# Tuning a nanobody against a DNA-packaging protein

The target is a DNA-packaging protein from Bacillota, or possibly one domain of it.

Target sequence: MALIDDVKLALRISHTAIDSDIQDVIDACLMDLKSSGIVIPDEKKEEYALVKQAVKTYCKANLGLENTESEKYQRSYDLLKQHMSLIAEFRGDSVV

Starting nanobody, numbered sequentially along the chain: QVQLAESGGGLVQPGGSLRLSCSASGGTSDIIYMGWYRQAPGKQRELVASILLGRFRKTNYADSVKGRFTISRDNVEKRVYLEMNNLKPEDTAVYYCNAVDIRGEYWGQGTQVTVSS

Co-folded model of the target and the binder:
């Protein structure tokens, strides 16, 4: 239900030892989306699924040790963010 | 499995300094967090300092050690350090290295730090 639960499931984290640190990364992702001009929709909207995907991808890129997979996930996040910016529901000039 | 090795503990006078080191081993590591905890006799284990190891870099410190202790990491080796300055008798404890990956937490065996005249 909460974004952190989705992130932990996607990363296969089964414990709570660093939940506050994970939440900090989630918050950074949401700020990056907003600073890129993306309006975060209500959690109940279908398009919120893209926010969940963006957050999961961002966390895969930025949480844990740097490796070749981190660059791949960062590129995927950047492309997803670019895609989201073209969708009316994520732009601030659209009627919901 | 991740295994942690601490070093650098010892006996030091008040006002002195120590540097703790913790290295992680055990094949490919998905470690996302490392930290230092301490436990004095009769007290609960408490966080001293922690650091995220990925691209999102953030450090945390217990209020009691802010400005005196510094956690850092070696980008090339899977190792973290705790630089402890201006040590006080209340810093006396067993210091444990902690690491967290997707599967769980790992703990070192601990290293004794004793601050005494």
């Amino acid at each position: 239900m909460a974004l952190i639960d989705d992130v932990k499931l996607a990363l296969r984290i089964s414990h709570t030892a660093i939940d506050s640190d994970i939440q900090d990364v989630i918050d950074a992702c949401l700020m990056d989306l907003k600073s890129s001009g993306i309006v975060i929709p209500d959690e109940k909207k279908e398009e919120y699924a893209l926010v969940k995907q963006a957050v999961k991808t961002y966390c895969k890129a930025n949480l844990g040790l740097e490796n070749t997979e981190s660059e791949k996930y960062q590129r995927s996040y950047d492309l997803l963010k670019q895609h989201m910016s073209l969708i009316a529901e994520f732009r601030g000039d659209s009627v919901v | 499995q991740v295994q942690l090795a601490e070093s650098g503990g010892g006996l030091v006078q008040p006002g002195g300094s120590l540097r703790l080191s913790c290295s992680a081993s055990g094949g490919t590591s998905d470690i996302i967090y490392m930290g230092w905890y301490r436990q004095a006799p009769g007290k609960q284990r408490e966080l001293v300092a922690s650091i995220l190891l990925g691209r999102f870099r953030k450090t945390n410190y217990a209020d009691s050690v802010k400005g005196r202790f510094t956690i850092s990491r070696d980008n090339v080796e899977k190792r973290v350090y705790l630089e402890m300055n201006n040590l006080k008798p209340e810093d006396t404890a067993v210091y444990y290295c902690n690491a967290v990956d997707i599967r769980g937490e790992y703990w070192g065996q601990g290293t004794q730090v004793t601050v005494s005249s």

Nothing here is measured in a lab: all structures and binding effects are computational predictions.

## 1. G54I

Claim: the G54I variant, altered in CDR2, and the starting baseline are predicted to bind the target about equally. True or false?

Prediction: False; the variant binds worse.

The binder's Gly54 makes a backbone-to-backbone hydrogen bond with Gly64 in a target loop. With isoleucine there, no reliable complex emerges, so there are no new contacts to inspect. A branched side chain may crowd this close approach or restrict the bend of CDR2. The baseline stays.

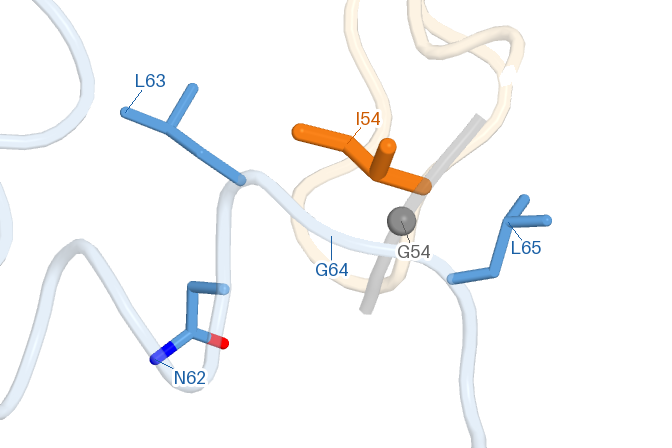
G54I near the target's Asn62, Gly64 and Leu65, with the old residue in gray, the new one in orange and target residues in blue. Each close-up shows one of several predicted models, with close polar atoms joined by dashes; a bond that most other predictions lack is treated as absent in the text.

## 2. Y33L and G54S

Is predicted binding tighter or looser after Y33L in CDR1 and G54S in CDR2?

Prediction: Much looser.

In the baseline, the binder's Tyr33 rests against the target's Ile18 and Asp21. Leucine gives up the ring and its polar hydroxyl, while serine adds a small side chain where Gly54 meets the target backbone. The variant cannot be placed with confidence, and either swap could be responsible. Both are dropped.

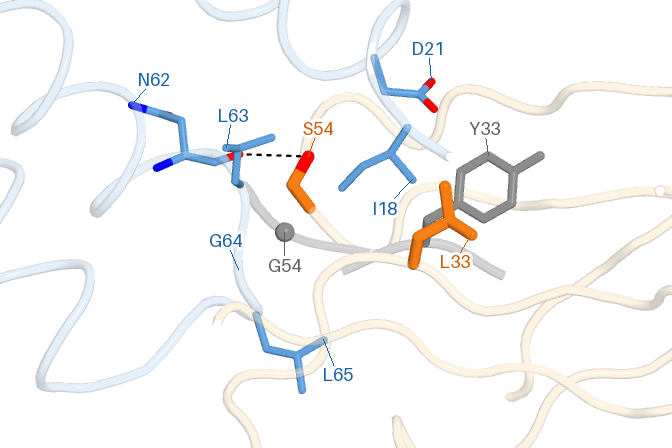
Y33L and G54S, with the target's Ile18, Asp21 and Gly64.

## 3. R55F

What does R55F, in CDR2, do to modelled affinity for the target?

Prediction: It lowers it sharply.

The binder's Arg55 hydrogen-bonds backbone to backbone with the target's Asn62 and lies along Asn62, Glu66 and Gln74. These polar neighbors plausibly suit a flexible, positive side chain better than a rigid, oily ring. That is an inference, since the variant yields no dependable pose. Arginine stays.

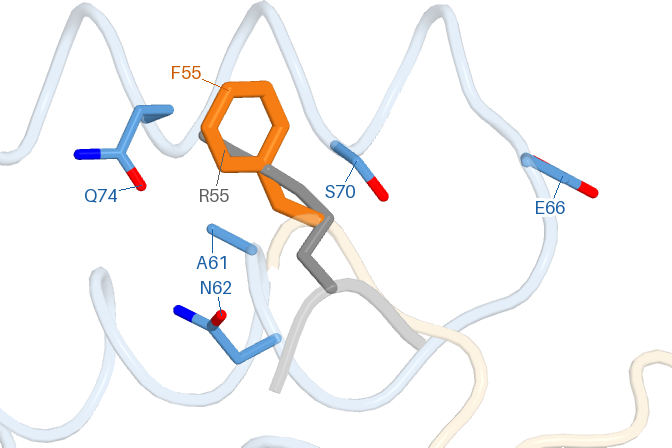
R55F among the target's Asn62, Glu66, Ser70 and Gln74.

## 4. G54A and E105L

Is the variant with G54A in CDR2 and E105L in CDR3 predicted to strengthen or weaken binding?

Prediction: It weakens binding considerably.

The binder's Glu105 touches the target's Ala17 in the baseline, but how leucine would sit is unknown because the variant's placement is uncertain. The swaps cannot be separated, and neither is kept. Still, every design replacing Gly54 has lost ground, which hints that the position needs glycine's tiny size or backbone freedom.

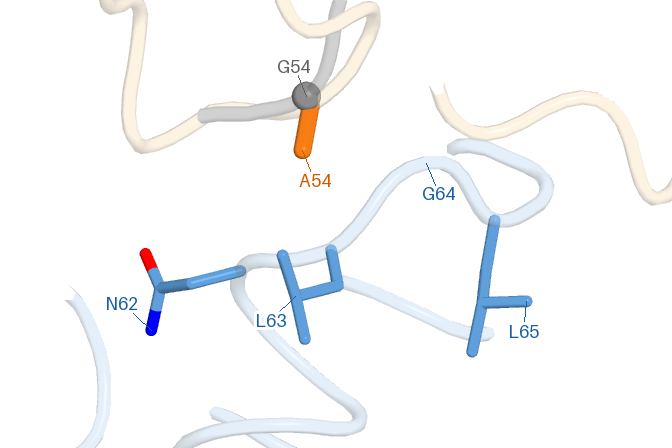
G54A beside the target's Asn62, Leu63, Gly64 and Leu65.

## 5. I32L and I102P

Rate I32L in CDR1 together with I102P in CDR3: does the pair help, hurt or leave predicted binding alone?

Prediction: It helps.

The binder's Ile32 touches the target's Ile18, Leu63 and Gly64, whereas Leu32 settles against Ile13 and Ile18. Pro102 keeps its predecessor's contact with Ile13 and adds hydrogen bonds from its backbone to the target's Ser14 and His15. Proline's ring may hold CDR3 in a shape that matches this loop.

Elsewhere, the binder's Leu53 gains a backbone hydrogen bond with the target's Gly64, and Lys58 gains a salt bridge to Asp21. Neither swap can take sole credit, and both enter the new baseline.

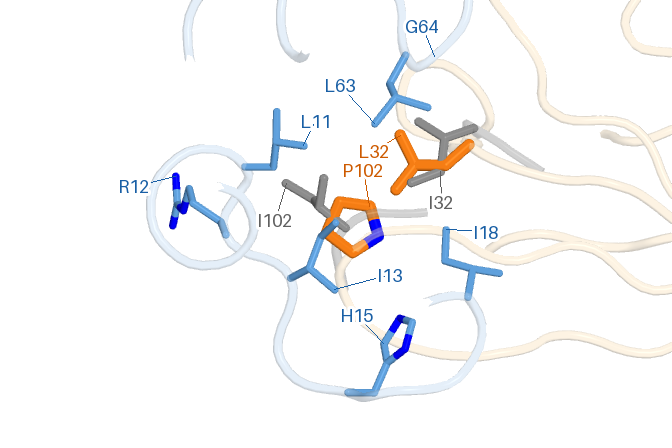
I32L and I102P, with the target's Ile13, His15, Ile18 and Leu63.

## 6. L53F

Claim: the L53F variant, altered in CDR2, and the baseline are predicted to bind about equally. True or false?

Prediction: True, about equally.

Like Leu53, the binder's Phe53 leans on the target's Leu65 and bonds to the backbone of Gly64. The ring also rests against Gly64, without a clear benefit. This spot appears to have room for a larger hydrophobic group, but the baseline keeps leucine.

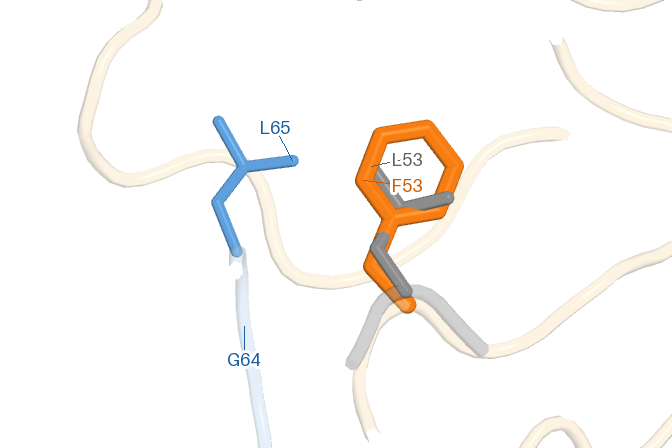
L53F next to the target's Gly64 and Leu65.

## 7. V100Y

Tighter or looser binding in the model after V100Y in CDR3?

Prediction: Looser.

The binder's Val100 sits against the target's Ile18. Tyrosine reaches His15 and Ala17 as well, and the binder's Ile31 picks up the target's Leu65. However, the binder's Arg55 loses its contact and baseline salt bridge with Glu66, and Glu105 parts from Ala17. The big ring seems to win local contact by disturbing the wider fit, so valine stays.

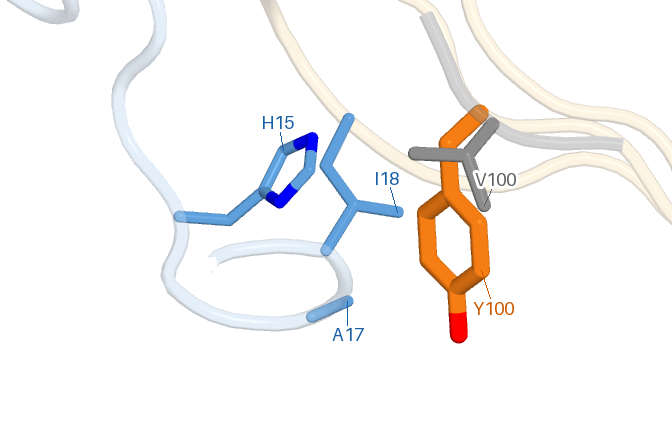
V100Y by the target's His15, Ala17 and Ile18.

## 8. L32I and V100A

What do L32I in CDR1 and V100A in CDR3 do to computed affinity?

Prediction: They lower it.

Back at binder position 32, isoleucine keeps the target's Ile13 and Ile18 and adds Leu63. Ala100 only grazes His15 and Ile18, where valine sits firmly on Ile18, and the binder's Leu53 loses its backbone bond to Gly64. Thinner packing at position 100 is a plausible cause, though this pair alone cannot show it. Neither swap is kept.

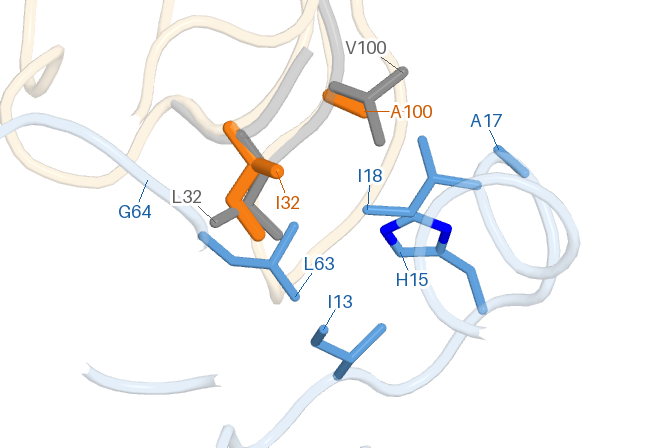
L32I and V100A, with the target's Ile13, His15, Ile18 and Leu63.

## 9. R55L

Is R55L, in CDR2, predicted to strengthen or weaken binding to the target?

Prediction: It weakens it.

In this baseline, the binder's Arg55 touches the target's Asn62, Glu66 and Ser70, with a backbone bond to Asn62 and a salt bridge to Glu66. Leucine retains only the packing against Asn62. Together with R55F, this suggests that hydrophobic bulk cannot replace arginine's reach and charge. The baseline is unchanged.

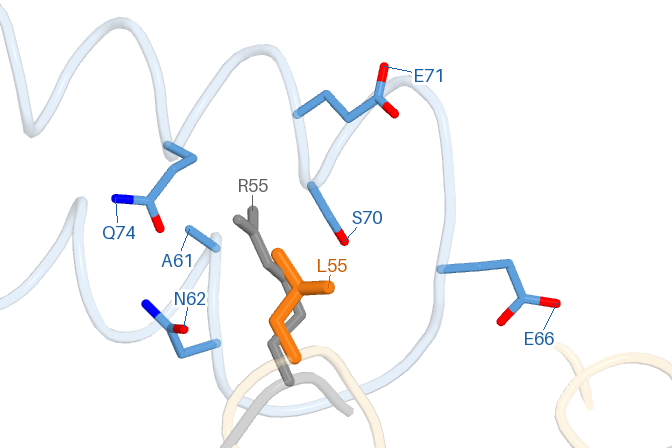
R55L near the target's Asn62, Glu66 and Ser70.

## 10. L32G and D101G

Rate L32G in CDR1 with D101G in CDR3 for predicted binding: helps, hurts or neutral?

Prediction: It hurts badly.

L32G removes the binder side chain that covers the target's Ile13 and Ile18. D101G changes a residue with a backbone-mediated hydrogen bond to the target's His15. The glycines may also make both loops floppier, but with no trustworthy pose and no separate test, the cause stays open. Both are discarded.

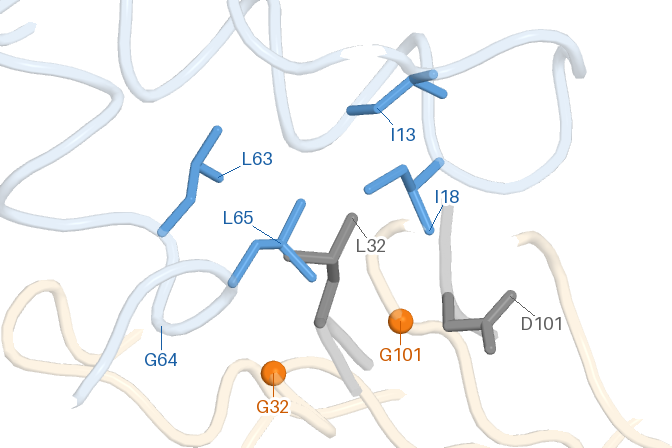
L32G and D101G, with the target's Ile13, Ile18 and Leu63.

## 11. V100A

Claim: the variant with only V100A, in CDR3, and the baseline are predicted to bind about equally. True or false?

Prediction: False; the variant binds worse.

The binder's Ala100 again just brushes the target's His15 and Ile18. This swap is therefore costly on its own and could account for the setback in design 8. With tyrosine apparently too large and alanine too small, valine looks well sized for Ile18, and it stays.

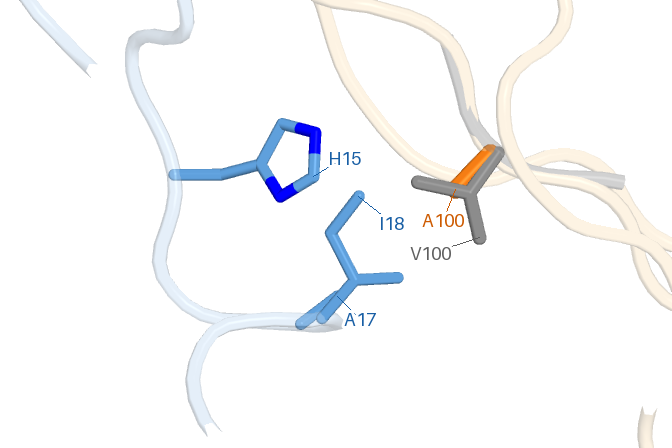
V100A facing the target's His15, Ala17 and Ile18.

## 12. L32P

Is binding expected to be tighter or looser after L32P in CDR1?

Prediction: Looser.

The binder's Pro32 leaves the target's Ile13 and Ile18 for Gly64 and Leu65. CDR2 suffers too: Leu52 loses the target's Leu63, and Leu53 loses both Leu65 and its backbone bond to Gly64. Proline probably reshapes CDR1 and displaces the neighboring loop. Leu32 remains.

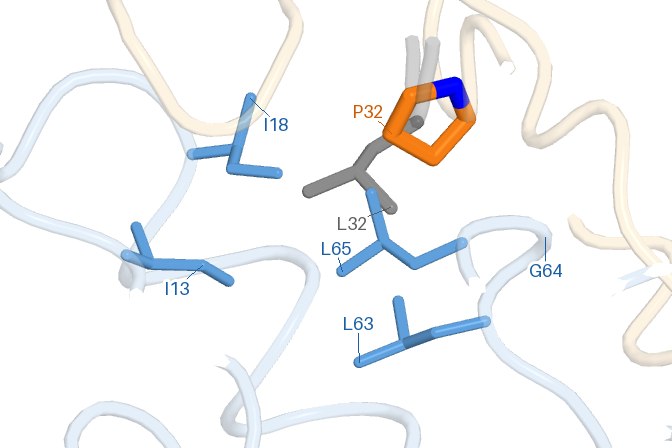
L32P with the target's Ile13, Ile18, Gly64 and Leu65.

## 13. P102Y

What does P102Y, in CDR3, do to predicted affinity?

Prediction: It lowers it a great deal.

The binder's Pro102 nestles against the target's Ile13 while its backbone bonds to Ser14 and His15. The tyrosine variant has no convincing bound structure. Since isoleucine is accommodated here in the starting design, the ring's bulk may be at fault, along with the loss of proline's rigidity. Proline stays.

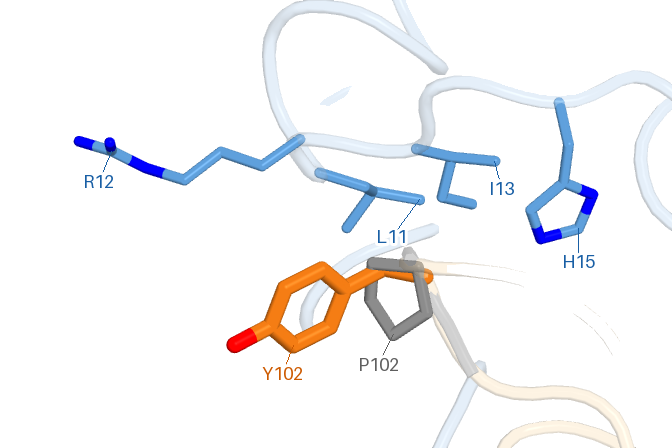
P102Y beside the target's Arg12, Ile13 and His15.

## 14. L53M

Is L53M, in CDR2, predicted to strengthen or weaken binding?

Prediction: It strengthens it.

The binder's Met53 keeps leucine's contact with the target's Leu65 but gives up the backbone bond to Gly64. The binder's Asn75 now touches Leu65 as well. Flexible methionine may mold to Leu65 better than leucine or phenylalanine, though the contacts do not fully explain the gain. L53M joins the baseline.

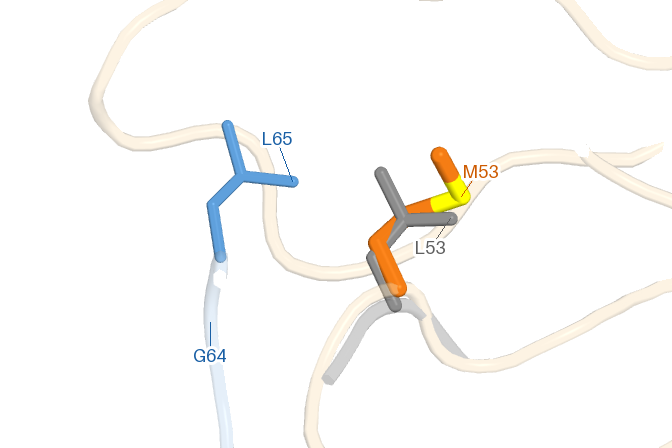
L53M alongside the target's Gly64 and Leu65.

## 15. K58R

Rate K58R, in CDR2, for modelled binding: helps, hurts or neutral?

Prediction: It hurts.

The binder's Lys58 forms salt bridges with Asp21 and Asp24 on a target helix and lies against Asp24. Arginine carries the same charge, yet only skims Asp24 and loses the bridges. Its broad, flat tip presumably fits less well than lysine's compact amine, so lysine stays.

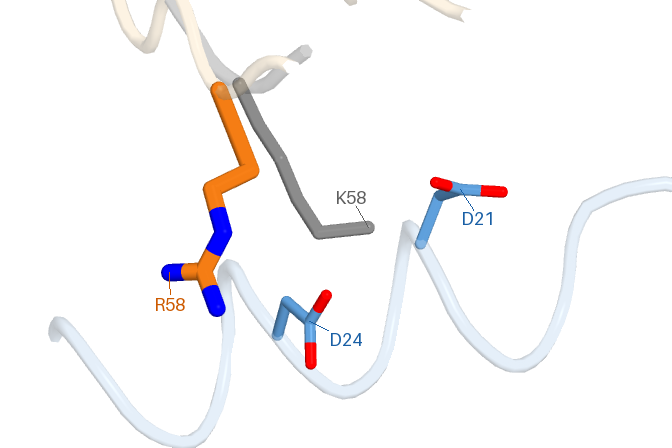
K58R near the target's Asp21 and Asp24.

## 16. Y33R

Claim: the Y33R variant, altered in CDR1, and the baseline are predicted to bind about equally. True or false?

Prediction: False; the variant binds better.

The binder's Tyr33 rests on the target's Ile18 and Asp21. Arginine preserves the Ile18 contact and makes a salt bridge with Asp21. It likely suits this mixed surface because it pairs a hydrocarbon stem with a positive tip. Y33R is carried forward.

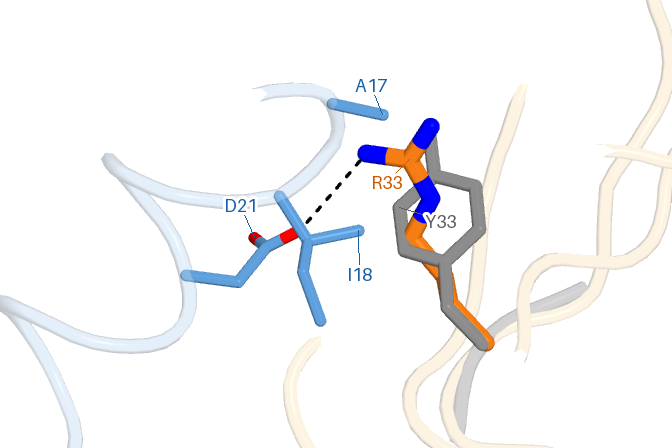
Y33R with the target's Ala17, Ile18 and Asp21.

## What this target wants from a binder

The best design is design 16, carrying I32L, Y33R, L53M and I102P. It is predicted to bind far better than the starting nanobody, and its interface is modelled with confidence.

Final sequence: QVQLAESGGGLVQPGGSLRLSCSASGGTSDILRMGWYRQAPGKQRELVASILMGRFRKTNYADSVKGRFTISRDNVEKRVYLEMNNLKPEDTAVYYCNAVDPRGEYWGQGTQVTVSS

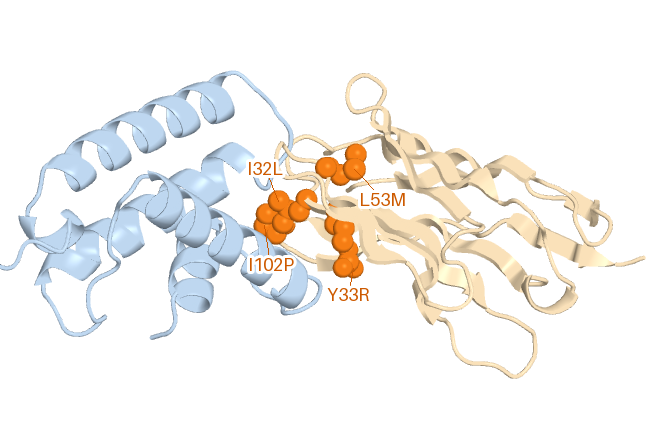
The whole final complex, with the target in pale blue, the binder in pale orange and side chains that differ from the start as orange spheres.

The predictions favor well-placed positive charge facing the target's acidic helix: binder Arg33 for Asp21, and Lys58 for Asp21 and Asp24. At binder position 55 they favor arginine, which lies along the target's polar Asn62, Glu66 and Gln74.

On the target's hydrophobic loop residues, they favor moderately sized nonpolar partners: Leu32 against Ile13, Ile18 and Leu63, Val100 against Ile18, and Met53 against Leu65. Loop shape appears to matter too, with glycine preferred at binder position 54 and proline at 102, whose backbone bonds to the target's Ser14.

The binder's Leu52, Phe56, Asn60 and Lys78 also contribute contacts but are never varied, and Asp101 and Glu105 change only alongside other swaps, so their preferences remain unknown.

The predictions argue against replacing the binder's Gly54, putting hydrophobic residues at 55, or using proline at 32, arginine at 58, alanine at 100, or tyrosine at 100 or 102.